# Reading an antibody interface with a DUF1830 protein

The starting design is a 228-residue antibody Fv. Its target is a DUF1830 domain-containing protein from Pleurocapsales, possibly just one domain of it.

Target: MPLNEQVVIDQTVNNMLCYYVNSTSKTQLIQVTDDLKVYWKKIVFPQQRILFEAVPEFKLEIQNNQPENIRVTKTILCQKLKVN

Starting design: VH: DVHLQESGPGLVKPSQSLSLTCYVTGYSILDLIAYTWIRQFPGNKLEWMGYIRYDGKTKYNPSLKNRISITRDTSKNQFFLKLNSVTAEDTASYYCAATKSDEVTLKEYWGQGTTLTVSS VL: QIVLTQSPAIMSASPGEKVTLTCSASSTIYSIFLYWYQQKPGSSPKLWIYSASKLASGVPARFSGSGSGTSYSLTISSLEAEDGASYFCHQRYPGIATFGGGTKLEIK

Folding the sequences together gives this model.
Amino acid sequence: MPLNEQVVIDQTVNNMLCYYVNSTSKTQLIQVTDDLKVYWKKIVFPQQRILFEAVPEFKLEIQNNQPENIRVTKTILCQKLKVN
Amino acid sequence: DVHLQESGPGLVKPSQSLSLTCYVTGYSILDLIAYTWIRQFPGNKLEWMGYIRYDGKTKYNPSLKNRISITRDTSKNQFFLKLNSVTAEDTASYYCAATKSDEVTLKEYWGQGTTLTVSS
Amino acid sequence: QIVLTQSPAIMSASPGEKVTLTCSASSTIYSIFLYWYQQKPGSSPKLWIYSASKLASGVPARFSGSGSGTSYSLTISSLEAEDGASYFCHQRYPGIATFGGGTKLEIK
């Protein structure tokens, strides 16, 4: 996942590697935000796995990919997606 | 062109509530990520008050948490501030602002501000 | 709560000079959450720099931002008369969003 190069993390805080899997049968639109700024978006198909770098305070927002009725279905604090 | 305009009473007595409306024209608030209220005190100090996000979630300055409510009406393209139990320390210019963001764009649109005086 | 300190409160400089405005945080903040606003008299604040170093749309290239941890700066490489304004730093995390007290930059 090359998108982490667009997020500037100061020298006193290490980037955190995160992992997410779409365990549902539906395609999801995922975005990572700090509530106000969108850092990246990705379409994640059923069972697709993604690795990405984030700051612990970022939030992963999951939307249903229904063009006529897009809505946020879940928000996850990126710290909870940290890879051990 | 996107324009935001605050509207409110100008003068409020202590212990009453103030209510402000932010009118948004030239752009749909459905395409914005967040709708924010900021105030500026005499002496130019700025204070972030809170926001409401496109999904309806709010975040408030803890110093205002028990007094503040931010809401929106997407059908009218408006969002609102209510601040209860005002005192003279709430005298300020009040700004509404809206944020547009995607992975490429970060833009903020600000109203011109409206002055609110709390006086008996 | 993160306190942002901007000193001095008022600064004067002449066109052509290099000017650096500073913002100190009471504890470490991520640079991606550090913003700068410009405000001219009679106008609302305008987003000027975001994520410590990225210029907002329409901001002249003579402006730059830098910093990390508790120390941040806004630099104007060659001051122009139109740059006279108040400049505020702003952080959105950790905790609640806060603003610095501002530095008023006056053109000689």

Numbering runs sequentially along each chain. Every structure and binding outcome here is computed, with no experiment behind it.

The Fv sits around the target's Asp34–Val38 loop. Heavy-chain Tyr51 and Arg53 hydrogen-bond to Asp35, while side chains from both chains rest against Leu36 and Lys37. Light-chain CDR-L1 covers a second target loop, Val55–Phe58. Each variant is built on, and compared with, the best design so far, called the baseline.

## 1. Heavy-chain Lys57→Met and light-chain Ile32→Lys

Heavy-chain Lys57, in CDR-H2, hydrogen-bonds to target Thr75. Light-chain Ile32, in CDR-L1, lies against target Val55 and Phe58.

The variant should bind less tightly than the baseline, by prediction. Met57 finds no lasting contact, while Lys32 keeps both neighbors. Losing a hydrogen bond or placing a charge beside a nonpolar patch could each be responsible.

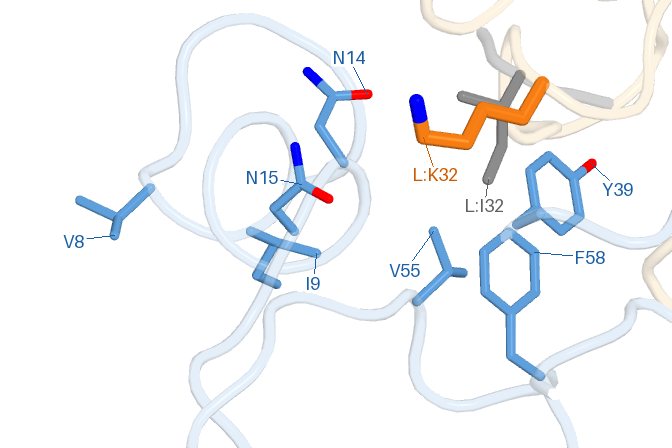
Light-chain Ile32→Lys near target Val55 and Phe58, with the old side chain gray, the new one orange and target residues blue. Dashes in these pictures mark polar contacts in a single prediction; the text counts only contacts that most of the models share.

## 2. Heavy-chain Asp102→Trp and Glu103→Tyr

In CDR-H3, Asp102 grazes target Lys37 and Val38, and Glu103 rests on target Trp40 and Lys41.

The variant is predicted to show far weaker binding than the baseline. No reliable pose emerges, so there are no new contacts to interpret. Two adjacent aromatics may be too bulky, and two negative charges near target lysines also disappear.

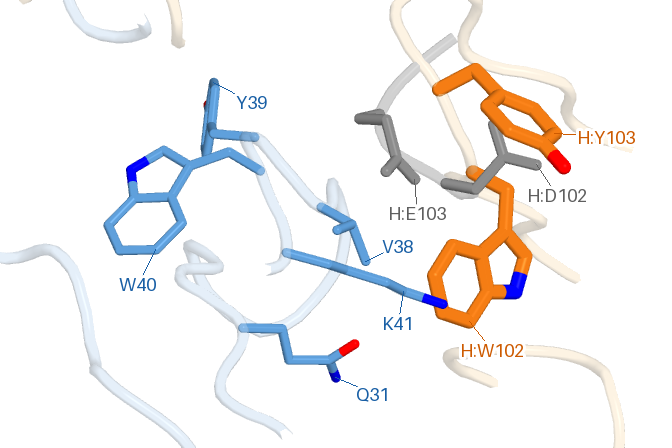
Heavy-chain Asp102→Trp and Glu103→Tyr, laid onto the baseline's pose beside target Val38, Trp40 and Lys41.

## 3. Heavy-chain Tyr51→Met and light-chain Tyr30→Phe

Heavy-chain Tyr51, in CDR-H2, hydrogen-bonds to target Asp35 and presses against it and Leu36. Light-chain Tyr30, in CDR-L1, covers target Val55 and Glu57.

Once both changes are introduced, the predicted interaction weakens sharply. Met51 retains only packing on Asp35, and heavy-chain Arg53 loses its bond to that residue's backbone. Phe30 merely brushes the target. Disrupting the bonds around Asp35 is a plausible cause, though neither change is tested alone.

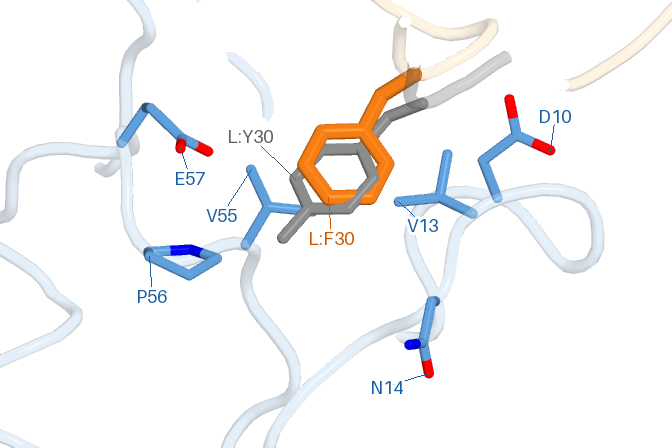
Light-chain Tyr30→Phe near target Val13, Asn14, Val55 and Glu57.

## 4. Light-chain Tyr30→His and Phe33→Lys

Both sit in CDR-L1, Tyr30 against target Val55 and Glu57, and Phe33 against target Asp34 and Phe58.

The pair is predicted to be unfavorable for binding. His30 touches Val13 and Val55. Lys33 forms a salt bridge with Asp34 but gives up Phe58, and light-chain Ile32 loses Val55. An exposed salt bridge competes with water and probably cannot repay the lost nonpolar contact.

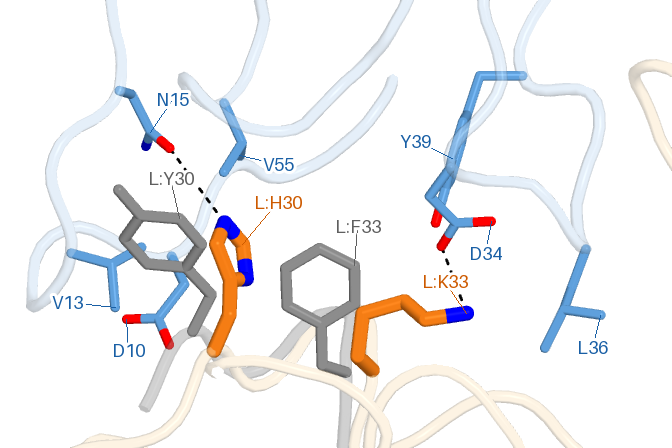
Light-chain Tyr30→His and Phe33→Lys beside target Val13, Asp34 and Val55.

## 5. Light-chain Ser31→Val and Ile32→Leu

Ser31 has no stable target contact, while its neighbor Ile32 spans target Val55 and Phe58.

Should the binder carry these changes, its affinity is expected to fall. Val31 picks up target Thr12, but Leu32 keeps only Phe58. Leucine and isoleucine are equally large but branch differently, so shape may matter here as well as hydrophobicity.

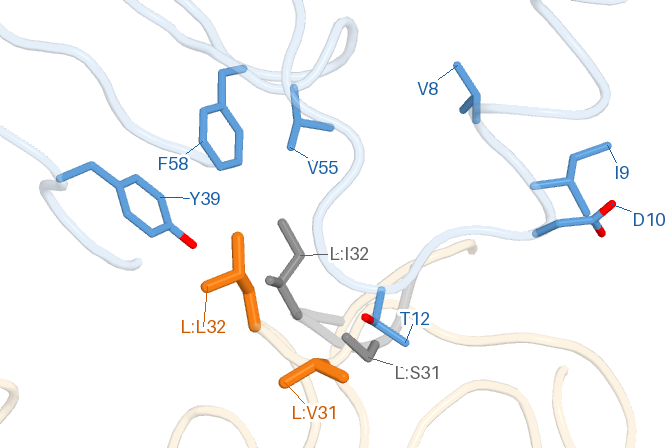
Light-chain Ser31→Val and Ile32→Leu near target Thr12, Val55 and Phe58.

## 6. Heavy-chain Ile33→Tyr and light-chain Tyr93→Phe

Heavy-chain Ile33, in CDR-H1, touches target Leu36. Light-chain Tyr93, in CDR-L3, lies against target Glu57 and hydrogen-bonds to it.

In predicted binding, this variant underperforms the baseline. Tyr33 bonds to target Thr33 and contacts Asp35, Leu36 and Val38, but heavy-chain Arg53 loses its backbone bond to Asp35. Phe93, lacking a hydroxyl, only packs against Glu57. The lost bonds may outweigh the gains.

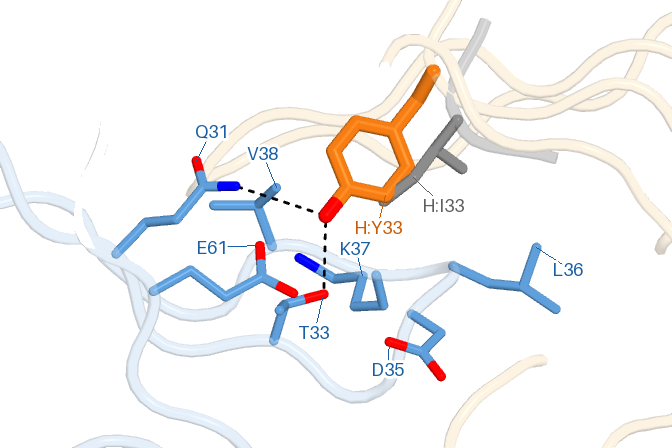
Heavy-chain Ile33→Tyr among target Thr33, Asp35, Leu36 and Val38.

## 7. Heavy-chain Asp102→Thr and Leu106→Tyr

In CDR-H3, Asp102 skims target Lys37 and Val38, and Leu106 leans on Lys37.

The modelled variant should bind more tightly than the baseline, and both changes are carried forward. Thr102 just reaches Val38, and Tyr106 still meets Lys37, so the contacts explain little. An aromatic face can suit a lysine's long carbon chain and charged tip, but either change could account for the gain.

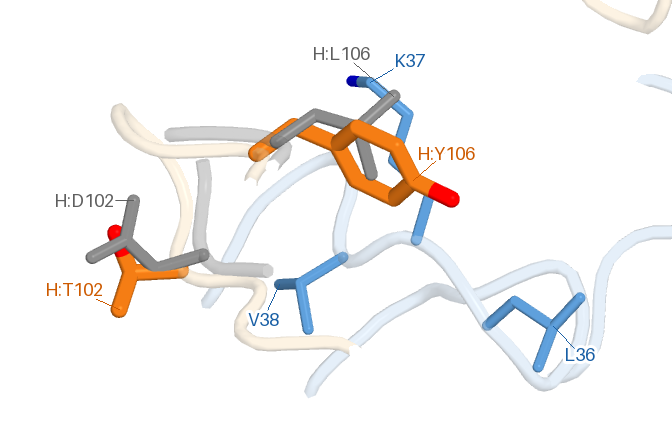
Heavy-chain Asp102→Thr and Leu106→Tyr beside target Lys37 and Val38.

## 8. Heavy-chain Glu103→Asp and light-chain Tyr30→Glu

Heavy-chain Glu103 contacts target Trp40 and Lys41. Light-chain Tyr30 now rests on target Asn14 and Val55.

The variant is predicted to show weaker binding than the baseline. The shorter Asp103 keeps Trp40 but loses Lys41. Glu30 touches Val13 and bonds to the Asn14 backbone, yet leaves Val55. Lost reach at one position or lost nonpolar cover at the other may explain the decline.

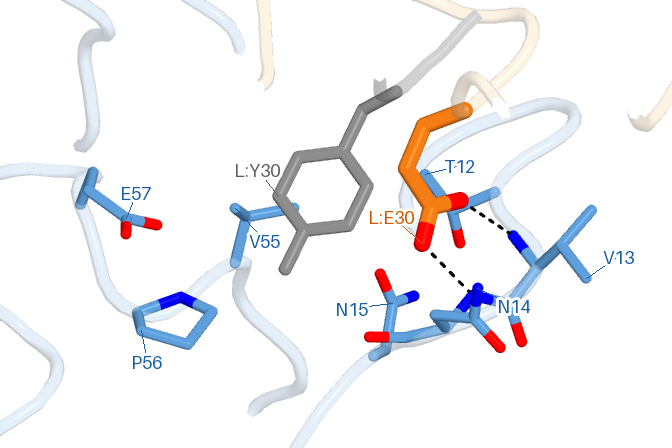
Light-chain Tyr30→Glu near target Val13, Asn14 and Val55.

## 9. Heavy-chain Thr99→Ile and light-chain Ile32→Tyr

Heavy-chain Thr99, in CDR-H3, hardly reaches target Leu36. Light-chain Ile32 now contacts target Val13, Val55 and Phe58.

With these changes in place, the predicted interaction strengthens, and both join the baseline. Ile99 settles against Leu36, while Tyr32 keeps the earlier partners and adds Tyr39. Each plausibly buries more nonpolar surface without sacrificing existing contact, although their shares cannot be separated.

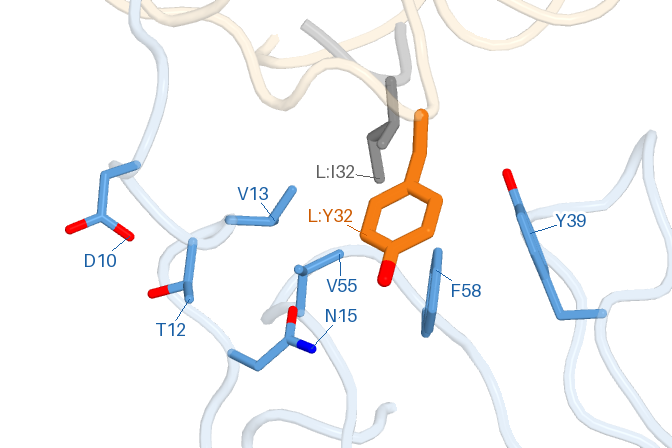
Light-chain Ile32→Tyr among target Val13, Tyr39, Val55 and Phe58.

## 10. Light-chain Tyr35→Lys and Ser51→Asn

Tyr35, in CDR-L1, and Ser51, in CDR-L2, each make only glancing contact with target Lys37.

The combination is predicted to be unfavorable for binding. Neither replacement holds a contact, and the pose shifts. Light-chain Arg92 gains a salt bridge to target Asp34, but light-chain Tyr30 loses Val55 and Pro56, and Tyr32 loses Val13. Lys35 may repel target Lys37, or the original residues may help position the loops.

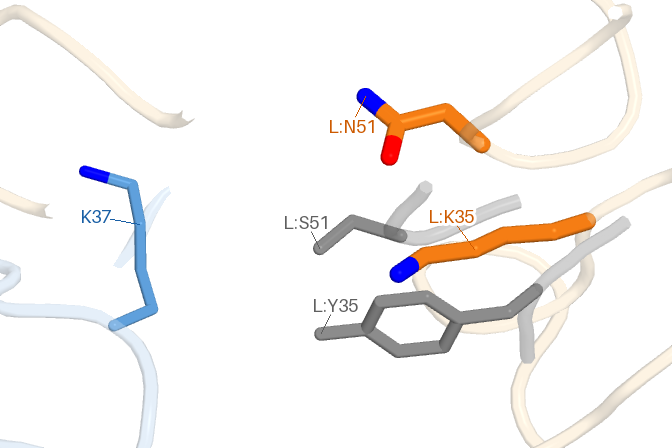
Light-chain Tyr35→Lys and Ser51→Asn near target Lys37.

## 11. Heavy-chain Lys100→Glu and light-chain Tyr30→Ser

Heavy-chain Lys100, in CDR-H3, has no persistent target contact. Light-chain Tyr30 now spans target Val13, Asn14, Val55 and Pro56.

If the binder carries this pair, its predicted affinity falls. Glu100 also stays off the target, and Ser30 only brushes Val13 and Val55. Losing the broad ring is the likelier cause, though the charge reversal could act indirectly.

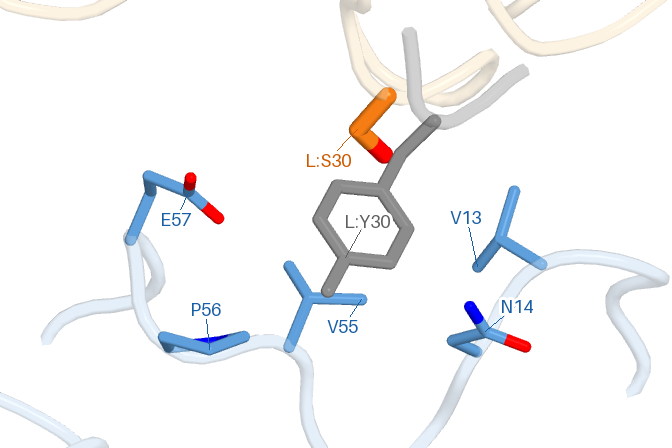
Light-chain Tyr30→Ser near target Val13, Asn14, Val55 and Pro56.

## 12. Heavy-chain Ile33→Tyr and Thr58→Ile

Ile33 sits against target Leu36, while Thr58, in CDR-H2, makes no regular contact.

In predicted binding, the variant roughly matches the baseline, which is retained. Ile58 remains uninvolved. Tyr33 keeps Leu36, adds Val38 and bonds to target Gln31. Heavy-chain Ser101 trades packing on Lys37 for a bond to the Leu36 backbone. Gains and losses may cancel.

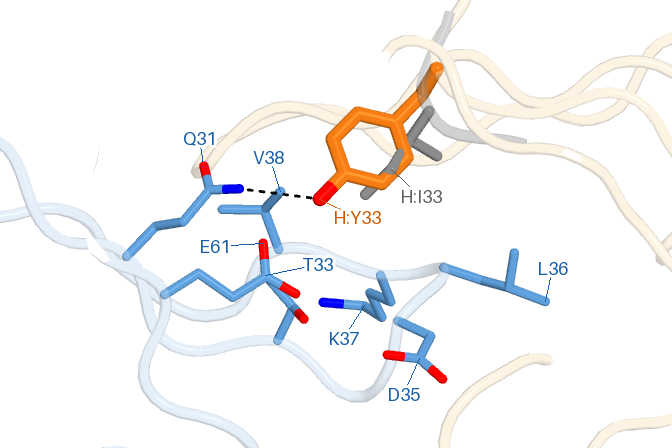
Heavy-chain Ile33→Tyr near target Gln31, Leu36 and Val38.

## 13. Heavy-chain Ile33→Tyr and light-chain Tyr93→Val

Heavy-chain Ile33 touches target Leu36. Light-chain Tyr93 now bonds to the backbone of target Asp34 and rests on Asp34 and Glu57.

The variant is expected to bind about as well as the baseline and is not kept. Tyr33 again reaches Gln31, Leu36 and Val38, while Val93 only grazes Glu57. Tyr93 therefore looks replaceable in this setting, which cautions against blaming its lost hydroxyl alone for variant 6.

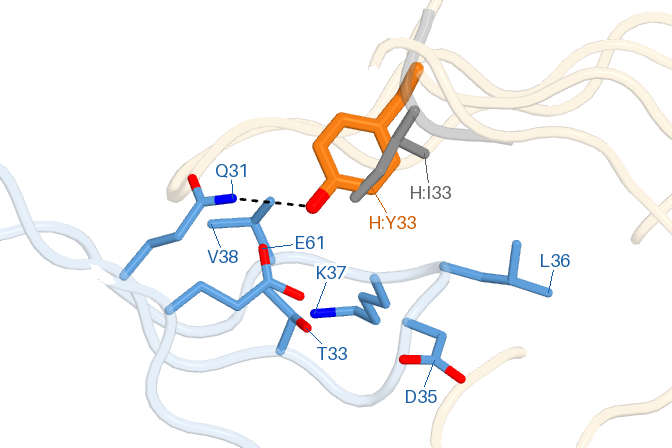
Heavy-chain Ile33→Tyr beside target Gln31, Leu36 and Lys37.

## 14. Heavy-chain Ile33→Tyr and light-chain Leu34→Ile

Heavy-chain Ile33 meets target Leu36, and light-chain Leu34, in CDR-L1, has no steady partner on the target.

This variant is predicted to show binding on par with the baseline, which stays in place. Ile34 gains nothing, and Tyr33 again contacts Gln31, Leu36 and Val38. As in every Tyr33 variant, heavy-chain Ser101 stops packing on Lys37, suggesting that the ring gains contact at a neighbor's expense.

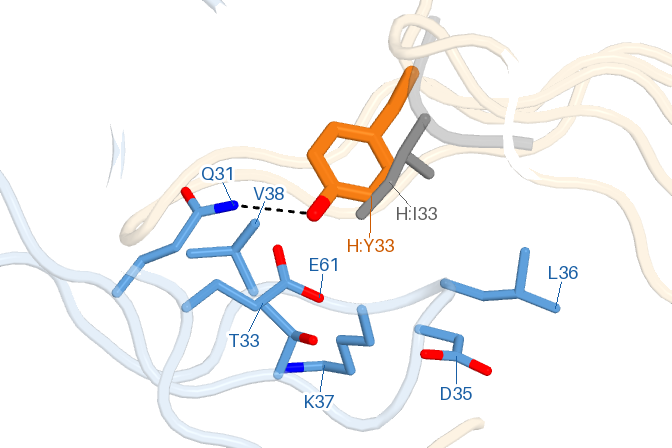
Heavy-chain Ile33→Tyr with target Gln31, Leu36, Lys37 and Val38.

## 15. Heavy-chain Arg53→Asn and Tyr106→Phe

Arg53, in CDR-H2, lies against target Asp35, bonds to its backbone and forms a salt bridge with Glu61. Tyr106 rests on target Lys37.

Once these changes are made, the modelled interaction weakens greatly. Asn53 bonds to Asp35, but the salt bridge vanishes. Heavy-chain Tyr54 switches from Gln63 to Glu61, and heavy-chain Asp55 loses Val72. Since Phe106 keeps Lys37, losing arginine's charge and reach is the likelier cause.

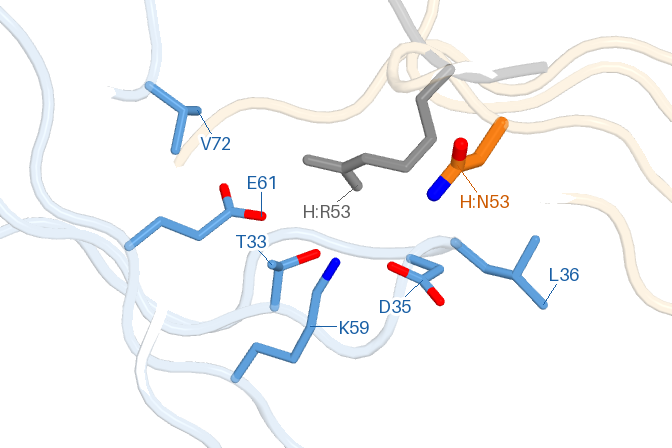
Heavy-chain Arg53→Asn near target Asp35, Glu61 and Val72.

## What the target wants

The best design is variant 9, carrying heavy-chain Thr99→Ile, Asp102→Thr and Leu106→Tyr with light-chain Ile32→Tyr. Its interface is confidently modelled, and its predicted binding far exceeds that of the starting design.

Final design: VH: DVHLQESGPGLVKPSQSLSLTCYVTGYSILDLIAYTWIRQFPGNKLEWMGYIRYDGKTKYNPSLKNRISITRDTSKNQFFLKLNSVTAEDTASYYCAAIKSTEVTYKEYWGQGTTLTVSS VL: QIVLTQSPAIMSASPGEKVTLTCSASSTIYSYFLYWYQQKPGSSPKLWIYSASKLASGVPARFSGSGSGTSYSLTISSLEAEDGASYFCHQRYPGIATFGGGTKLEIK

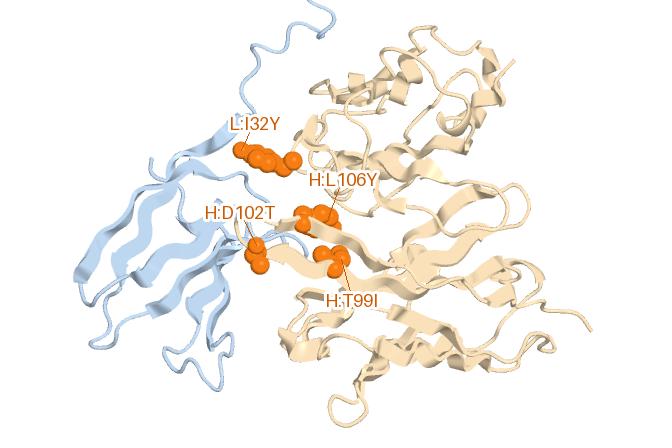
The final complex, with the target pale blue, the binder pale orange and side chains that differ from the start as orange spheres.

Because changes came in pairs, single-position preferences remain inferences. Around target Asp35 and Glu61, the predictions favor hydrogen-bonding tyrosine at heavy-chain 51 and long, positive arginine at 53. They favor nonpolar isoleucine at heavy-chain 99 against Leu36, tyrosine at 106 against Lys37, and modest threonine at 102 beside glutamate at 103, which reaches Lys41. Across the target's Val13, Tyr39, Val55 and Phe58 patch, they favor aromatic cover from light-chain Tyr30, Tyr32 and Phe33.

Extra bulk at heavy-chain 33 brings no predicted gain. The predictions argue against paired aromatics at heavy-chain 102 and 103, lysine at light-chain 32, 33 or 35, and trading broad nonpolar contact for an isolated polar bond.